# Substitutions in a minibinder against Aquimarina thymidylate synthase

The target is a protein chain from Aquimarina, identified as thymidylate synthase and possibly representing a single domain of it. The site considered here lies toward its C-terminus and includes a strand, helical segments and the adjoining loops.

Target sequence: MEHFSNEFCQIDLYDQYAILTINENVEFSLGRASILRDKLKKHYESKSFIMISHRKFEHKVSPEIYKQGVLDNMKGLAIVSSSDKERDKAILEQPLYGKSFAFFSTLEEAKAWAKSFF

Starting minibinder, 68 residues long: MKEIIINSDGSFEEAKEFVRRFGENFFKTKDIIIEDEKISDDLYDFIVIYYPDGKPALKILLRFIKDQ

Backbone model:
């Protein structure tokens, strides 16, 4: 549908879900999360959507992002990675996110999950 | 059997409906059976049995997000 790319990420924006990929060797800070939040707000406005974070690379994510970066119309967050390290990290970070959360090893699984909200 | 951990912010009936839709979307068929077991007040196991082979194919550990 719509694609956005900059120096730290790429986002594919579909009607019901967005797929975020953070670039290699990038720290996902509060400032960078705010840029993404603004882009998502502009695209989805008040429509409900699901966020899918495709973690192709290992990244450190600031815990404050889970608390502060949530849009009201973002109804859930899926983390996608084939890495056991990323799974363990997501499980530890999950309590910081106050809405529906899931971890999957493939994008196909995450897309099926996201569609189930609608 | 694949295991998935999901947090839900809805009621039990909403979660049950969600699990059915997810199973149908995941396996691309309506030919599934879902069994559930209460583990605690905020935690349930859902077992999705995919036909035609009738074997358990997916286990969903579902935790409810509460104000508590």
């Amino acid at each position: 549908m719509e694609h956005f790319s900059n120096e730290f990420c790429q986002i594919d924006l579909y009607d019901q879900y967005a797929i975020l990929t953070i670039n290699e060797n990038v720290e996902f800070s509060l400032g960078r999360a705010s840029i993404l939040r603004d882009k998502l707000k502009k695209h989805y406005e008040s429509k409900s959507f699901i966020m899918i974070s495709h973690r192709k690379f290992e990244h450190k994510v600031s815990p404050e992002i889970y608390k502060q970066g949530v849009l009201d119309n973002m109804k859930g967050l899926a983390i996608v990675s084939s890495s056991d390290k990323e799974r363990d990290k997501a499980i530890l970070e999950q309590p910081l996110y106050g809405k529906s959360f899931a971890f999957f090893s493939t994008l196909e699984e995450a897309k099926a999950w996201a569609k189930s909200f609608f | 059997m694949k295991e998935i951990i999901i947090n839900s912010d809805g009621s039990f009936e909403e979660a049950k409906e969600f699990v059915r839709r997810f199973g149908e979307n995941f396996f691309k068929t309506k030919d599934i059976i879902i069994e559930d077991e209460k583990i605690s007040d905020d935690l349930y196991d859902f077992i999705v049995i995919y036909y035609p082979d009738g074997k358990p194919a997916l286990k969903i550990l579902l935790r409810f997000i509460k104000d508590q």

The site's strand spans S100 to F104, and a helix follows from E108 to F117. Below, every residue numbered above 68 belongs to the target, and all others belong to the binder. All structures and outcomes come from a model that predicts protein structure, and none has been tested experimentally.

The trials form a ranked series of variants. Each is made from, and compared with, the parent, meaning the best design up to that point.

## The binder's loops and first helix

What happens when Y51L and K55D, both at loop positions, are made together? Predicted binding is essentially unchanged, and the starting design remains the parent. One substitution replaces an aromatic ring with an aliphatic group and the other reverses a charge. Neither design can be placed reliably on the target, so there are no contacts to interpret.

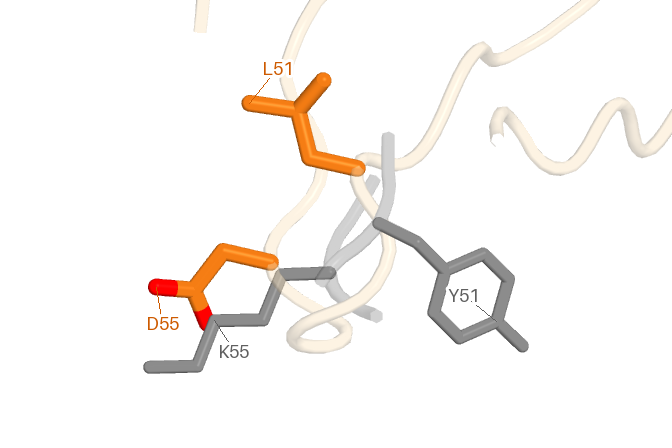
Y51L and K55D, with old side chains in gray and new ones in orange; target residues, blue in the close-ups, are too distant to be drawn here. These views use one predicted model apiece and draw its polar contacts as dashes; the discussion ignores those that don't recur across predictions.

How does the design respond to D9H in a loop, combined with F18E in the first helix? It performs about as well as the parent in silico, and neither substitution is kept. The loop loses an acid and the helix gains one in place of a hydrophobic ring, but the binding mode stays uncertain. A tie between two poorly placed designs says little about what these positions could do in a formed interface.

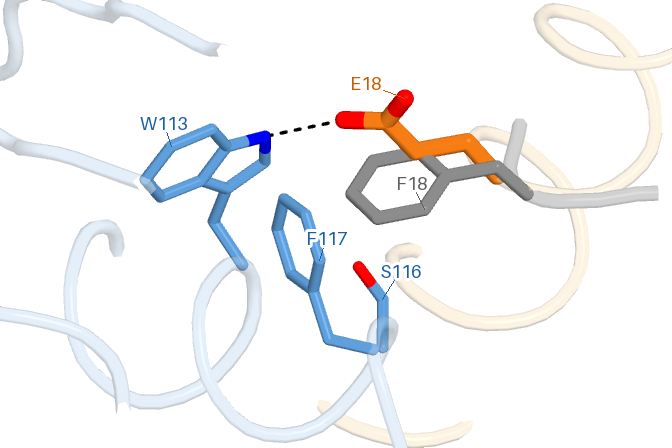
F18E with target residues W113, S116 and F117.

What does R21L, in the same helix, do? It is predicted to impair binding and is dropped. Leucine replaces a long, positively charged side chain with a shorter hydrophobic one. With no dependable placement for either design, contacts cannot explain the decline.

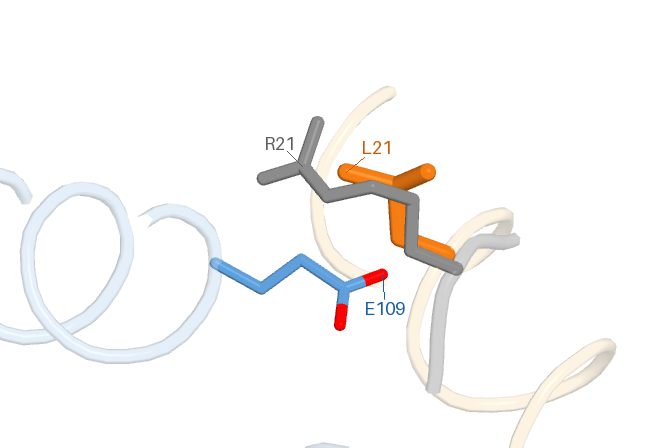
R21L with target E109, the old binder overlaid on the new pose.

What is the effect of G10F, in the loop after the first strand? Predicted affinity is much higher, and this variant becomes the parent. The binder now has a well-defined position, with F10 resting against target F117. Glycine has no side chain to offer, whereas phenylalanine can bury nonpolar surface against another ring, which plausibly anchors the binder.

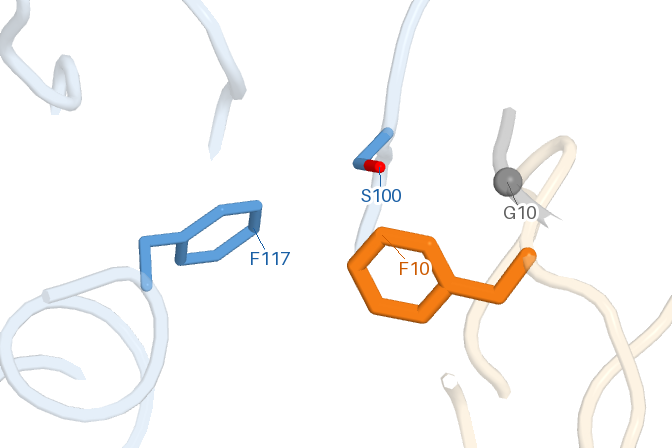
G10F with target residues S100 and F117.

## The surface facing the target's C-terminal helix

How do I6T in the first strand and F26L in the first helix fare together? The pair outperforms the parent in silico by a wide margin, and both join G10F in the new parent. I6 only grazes target F101, A102 and W113, while T6 lies against W113 and hydrogen bonds to it. Threonine's hydroxyl and methyl groups suit a tryptophan, which has a polar NH on a largely nonpolar ring. L26 meets target E108, E109 and A112, as F26 does. The new hydrogen bond is an attractive explanation, but the trial cannot divide the credit between the substitutions.

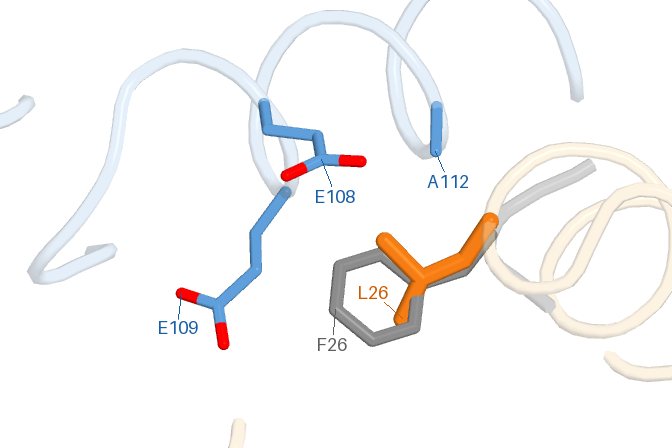
F26L with target residues E108, E109 and A112.

What follows from F22V, in the first helix? Predicted affinity is much lower, so the parent stands. F22 sits against target A112 and W113, with a backbone hydrogen bond to S116. Valine keeps that bond and the W113 contact but no longer reaches A112. The smaller side chain probably leaves this space underfilled, and its β-branching is also less suited to a helix.

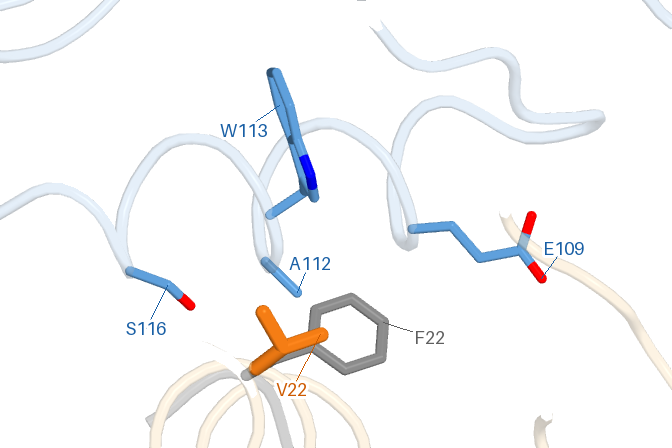
F22V with target residues E109, A112, W113 and S116.

What if the adjacent helix positions receive R21E and F22Y? Together they are predicted to impair binding severely, and neither is kept. In the parent, R21 leans on target S116 and hydrogen bonds to its backbone, while F22 covers A112 and W113. The variant has no reliable placement at all. The reversed charge, the added hydroxyl or both could be responsible.

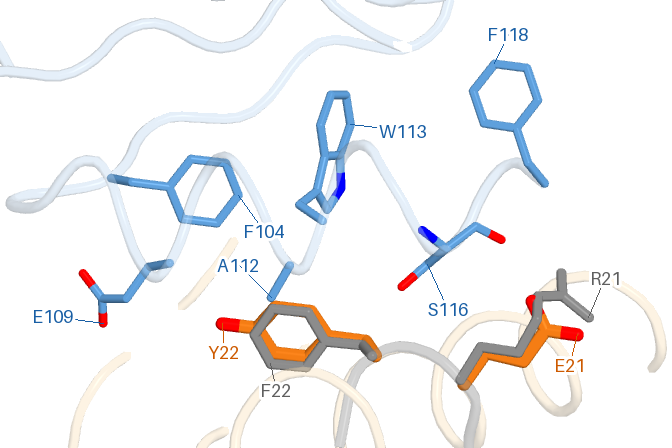
F22Y and R21E with target residues F104, E109, A112, W113, S116 and F118.

Where does K2Y in the first strand, paired with F22L, leave the design? It underperforms heavily in silico and is set aside. K2 hydrogen bonds to target S105 and forms a salt bridge with E109, whereas the uncharged Y2 finds no lasting partner. L22 retains the contacts of F22. Elsewhere, T6 loses its hold on W113, hydrogen bond included, and S8 parts from target S100. The losses lie along the binder's strand, which suggests a cost from K2Y without clearing F22L.

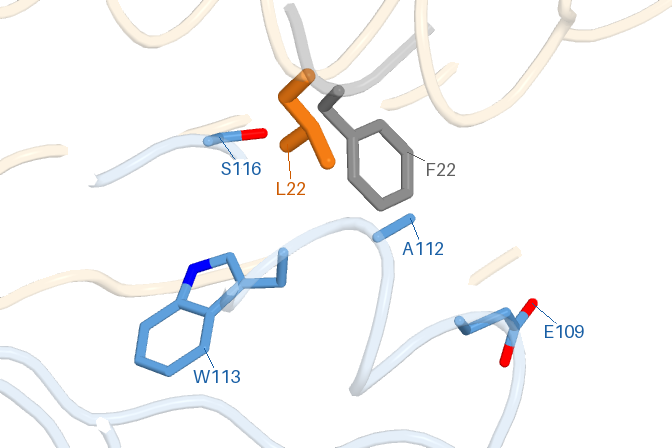
F22L with target residues E109, A112, W113 and S116.

How does the helix substitution F18R compare with the parent? Its predicted affinity is far lower, and F18 stays. The phenylalanine touches target W113, S116 and F117, but arginine keeps only S116. T6 shifts from W113 to A102 and the F101 backbone, while F22 gains contact with E109 and loses its backbone hydrogen bond to S116. A charged side chain seems a poor replacement in this aromatic patch. F18E may have appeared harmless earlier because that parent had no settled interface to lose.

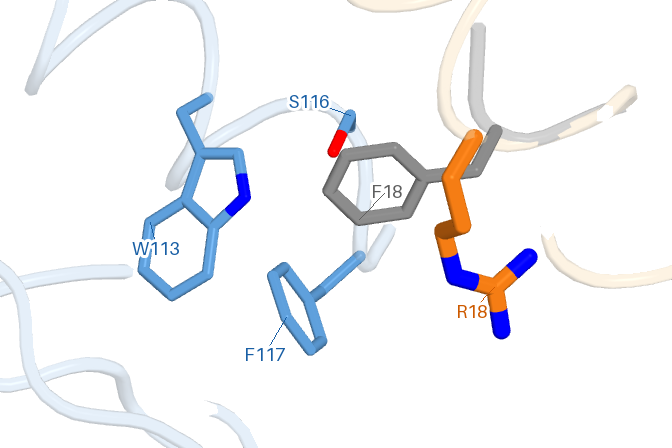
F18R with target residues W113, S116 and F117.

What comes of F22R? This substitution is predicted to impair binding greatly, and the parent is retained. Where F22 fits against target A112 and W113, the arginine variant cannot be positioned with confidence. A likely reason is the cost of burying a charge against a methyl group and an indole ring.

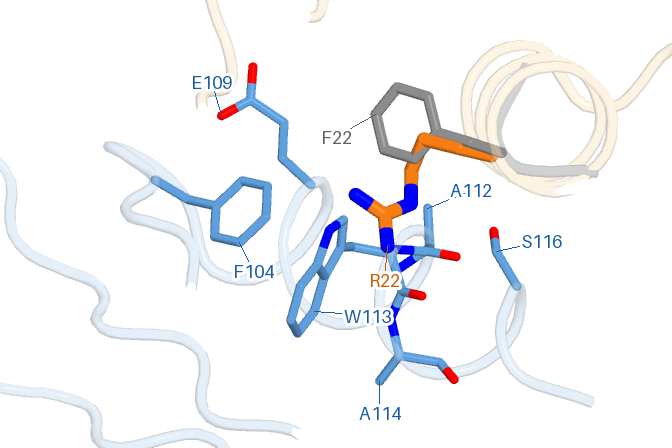
F22R overlaid on the earlier design's pose, with target residues F104, E109, A112, W113, A114 and S116.

## The first strand and the helix beside it

What results from S8Q in the strand together with N25E in the helix? The variant falls far below the parent in silico and is not carried forward. Q8 keeps serine's contact with target S100 and also reaches W113, hydrogen bonding to it. E25 stays against A112 and K115, trading asparagine's hydrogen bond to S116 for a salt bridge with K115.

Meanwhile, T6 leaves W113 to bond with the F101 backbone, F10 loses F117, and binder K28 comes near the like-charged target K115. The new polar contacts apparently fail to make up for these changes, though neither substitution can be blamed alone.

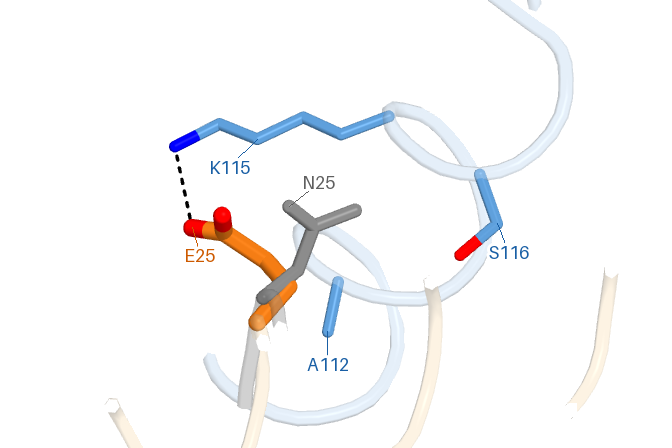
N25E with target residues A112, K115 and S116.

How do the neighboring strand substitutions I5M and T6W perform? Predicted affinity drops sharply, and both are discarded. I5 only brushes target F101, A102 and F103, while M5 reaches I91. W6 lies against A102 and W113 but lacks threonine's hydrogen bond to W113, and F22 picks up contact with F104. The missing bond or the added bulk may outweigh the extra hydrophobic contact, but the effects of the two substitutions are not separated.

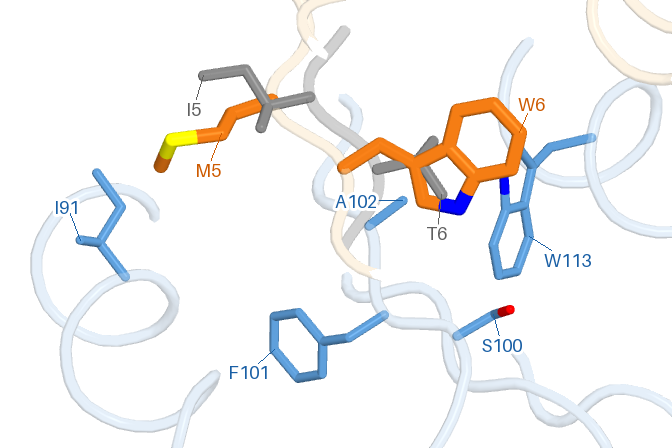
T6W and I5M with target residues I91, S100, F101, A102 and W113.

What difference does F18Y make? It underperforms the parent in silico by a large margin and is dropped. Tyrosine adds just a hydroxyl to the ring that meets target W113, S116 and F117, yet the binding mode becomes uncertain. The hydroxyl may be too bulky or too polar for that spot. Taken with F18R, this suggests a preference for a nonpolar ring.

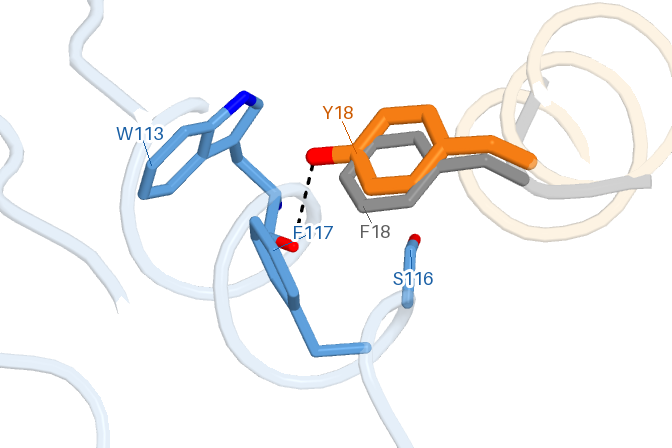
F18Y with target residues W113, S116 and F117.

## The chain ends and the helix face

What does K2L do near the binder's N-terminus? It is predicted to impair binding strongly, so lysine stays. Leucine still touches target E109 but can form neither the salt bridge with it nor the hydrogen bond to S105. Binder D67 also loses its hydrogen bond to target Q94. Because this substitution comes alone, it points more directly than K2Y to the value of lysine's charged amino group.

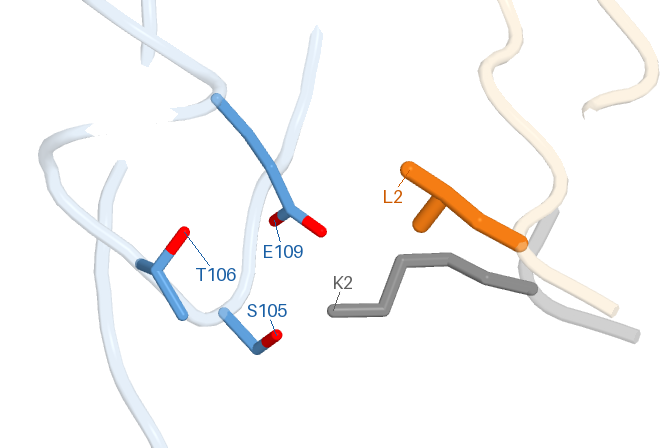
K2L with target residues S105, T106 and E109.

How does the helix take F22I? Predicted affinity is much lower, and the parent is unchanged. Like valine, isoleucine keeps the W113 contact and the backbone hydrogen bond to S116 but misses A112. The bond from D67 to target Q94 disappears too. Hydrophobicity alone appears insufficient here, and the reach and flat shape of phenylalanine probably matter.

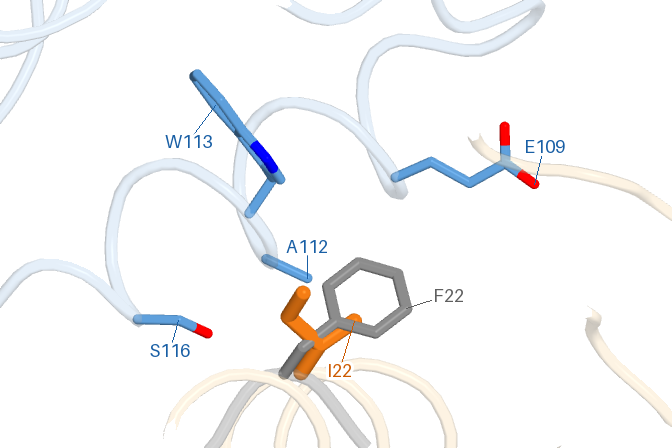
F22I with target residues E109, A112, W113 and S116.

What is the outcome of D67N, in the loop at the binder's C-terminus? It is predicted to improve binding and is carried forward. D67 hydrogen bonds to target Q94, whereas N67 bonds to the backbone of G98 and K99. Asparagine is about the size of aspartate, but its neutral amide can donate hydrogen bonds as well as accept them, which may suit the backbone of this target loop.

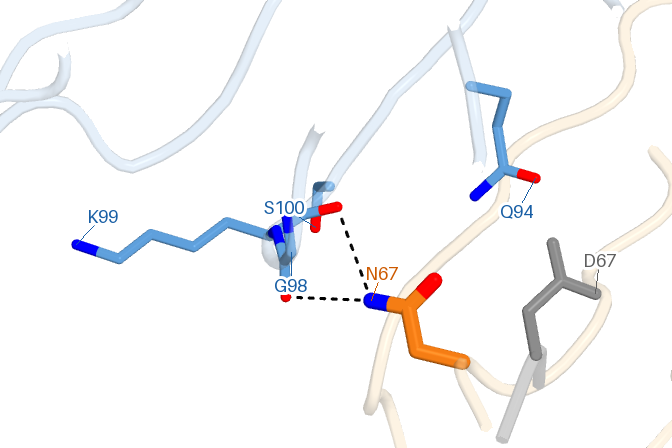
D67N with target residues Q94, G98, K99 and S100.

## The interface as a whole

The best design of the series carries I6T, G10F, F26L and D67N. It far outperforms the starting design in silico, and its interface is predicted with confidence.

Its sequence: MKEIITNSDFSFEEAKEFVRRFGENLFKTKDIIIEDEKISDDLYDFIVIYYPDGKPALKILLRFIKNQ

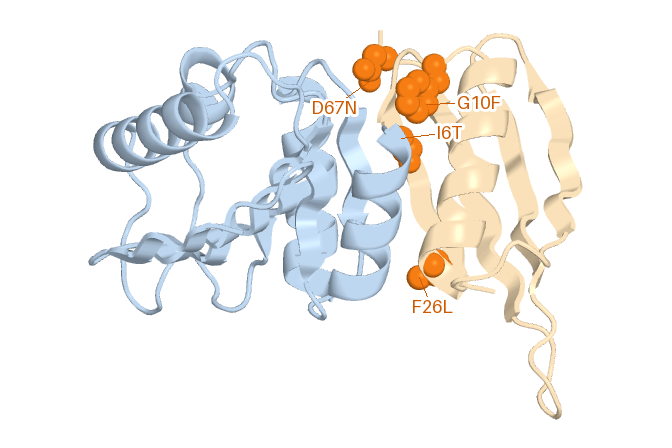
The final complex, with the target in pale blue, the binder in pale orange and the side chains that differ from the start as orange spheres.

The predictions favor a binder that covers the target's C-terminal helix with nonpolar rings: F10 against F117, F18 against W113, S116 and F117, and F22 against A112 and W113. L26 extends this face over E108, E109 and A112. Beside it, R21 and N25 hydrogen bond to S116, and N25 also bonds to the A112 backbone.

Around this core, the favored side chains are mostly polar. Position 2 calls for a positive charge able to pair with E109 and bond to S105, and position 67 for a neutral amide facing the G98 and K99 backbone. A small hydroxyl-bearing residue at position 6 meets W113, although its benefit is seen only together with L26. The binder's strand also sets I4 against F104 and S8 against S100, while N7 touches Q94 and pairs backbone to backbone with F101. Those positions are not tested individually.

The predictions argue against arginine or tyrosine at position 18, against valine, isoleucine or arginine at position 22, and against removing the charge at position 2. Leucine and tyrosine at position 22 also fare poorly, though only tested alongside other substitutions. Variants that gain contacts while losing the hydrogen bond between position 6 and W113 have much lower predicted affinity, so any new contact should be weighed against those it displaces.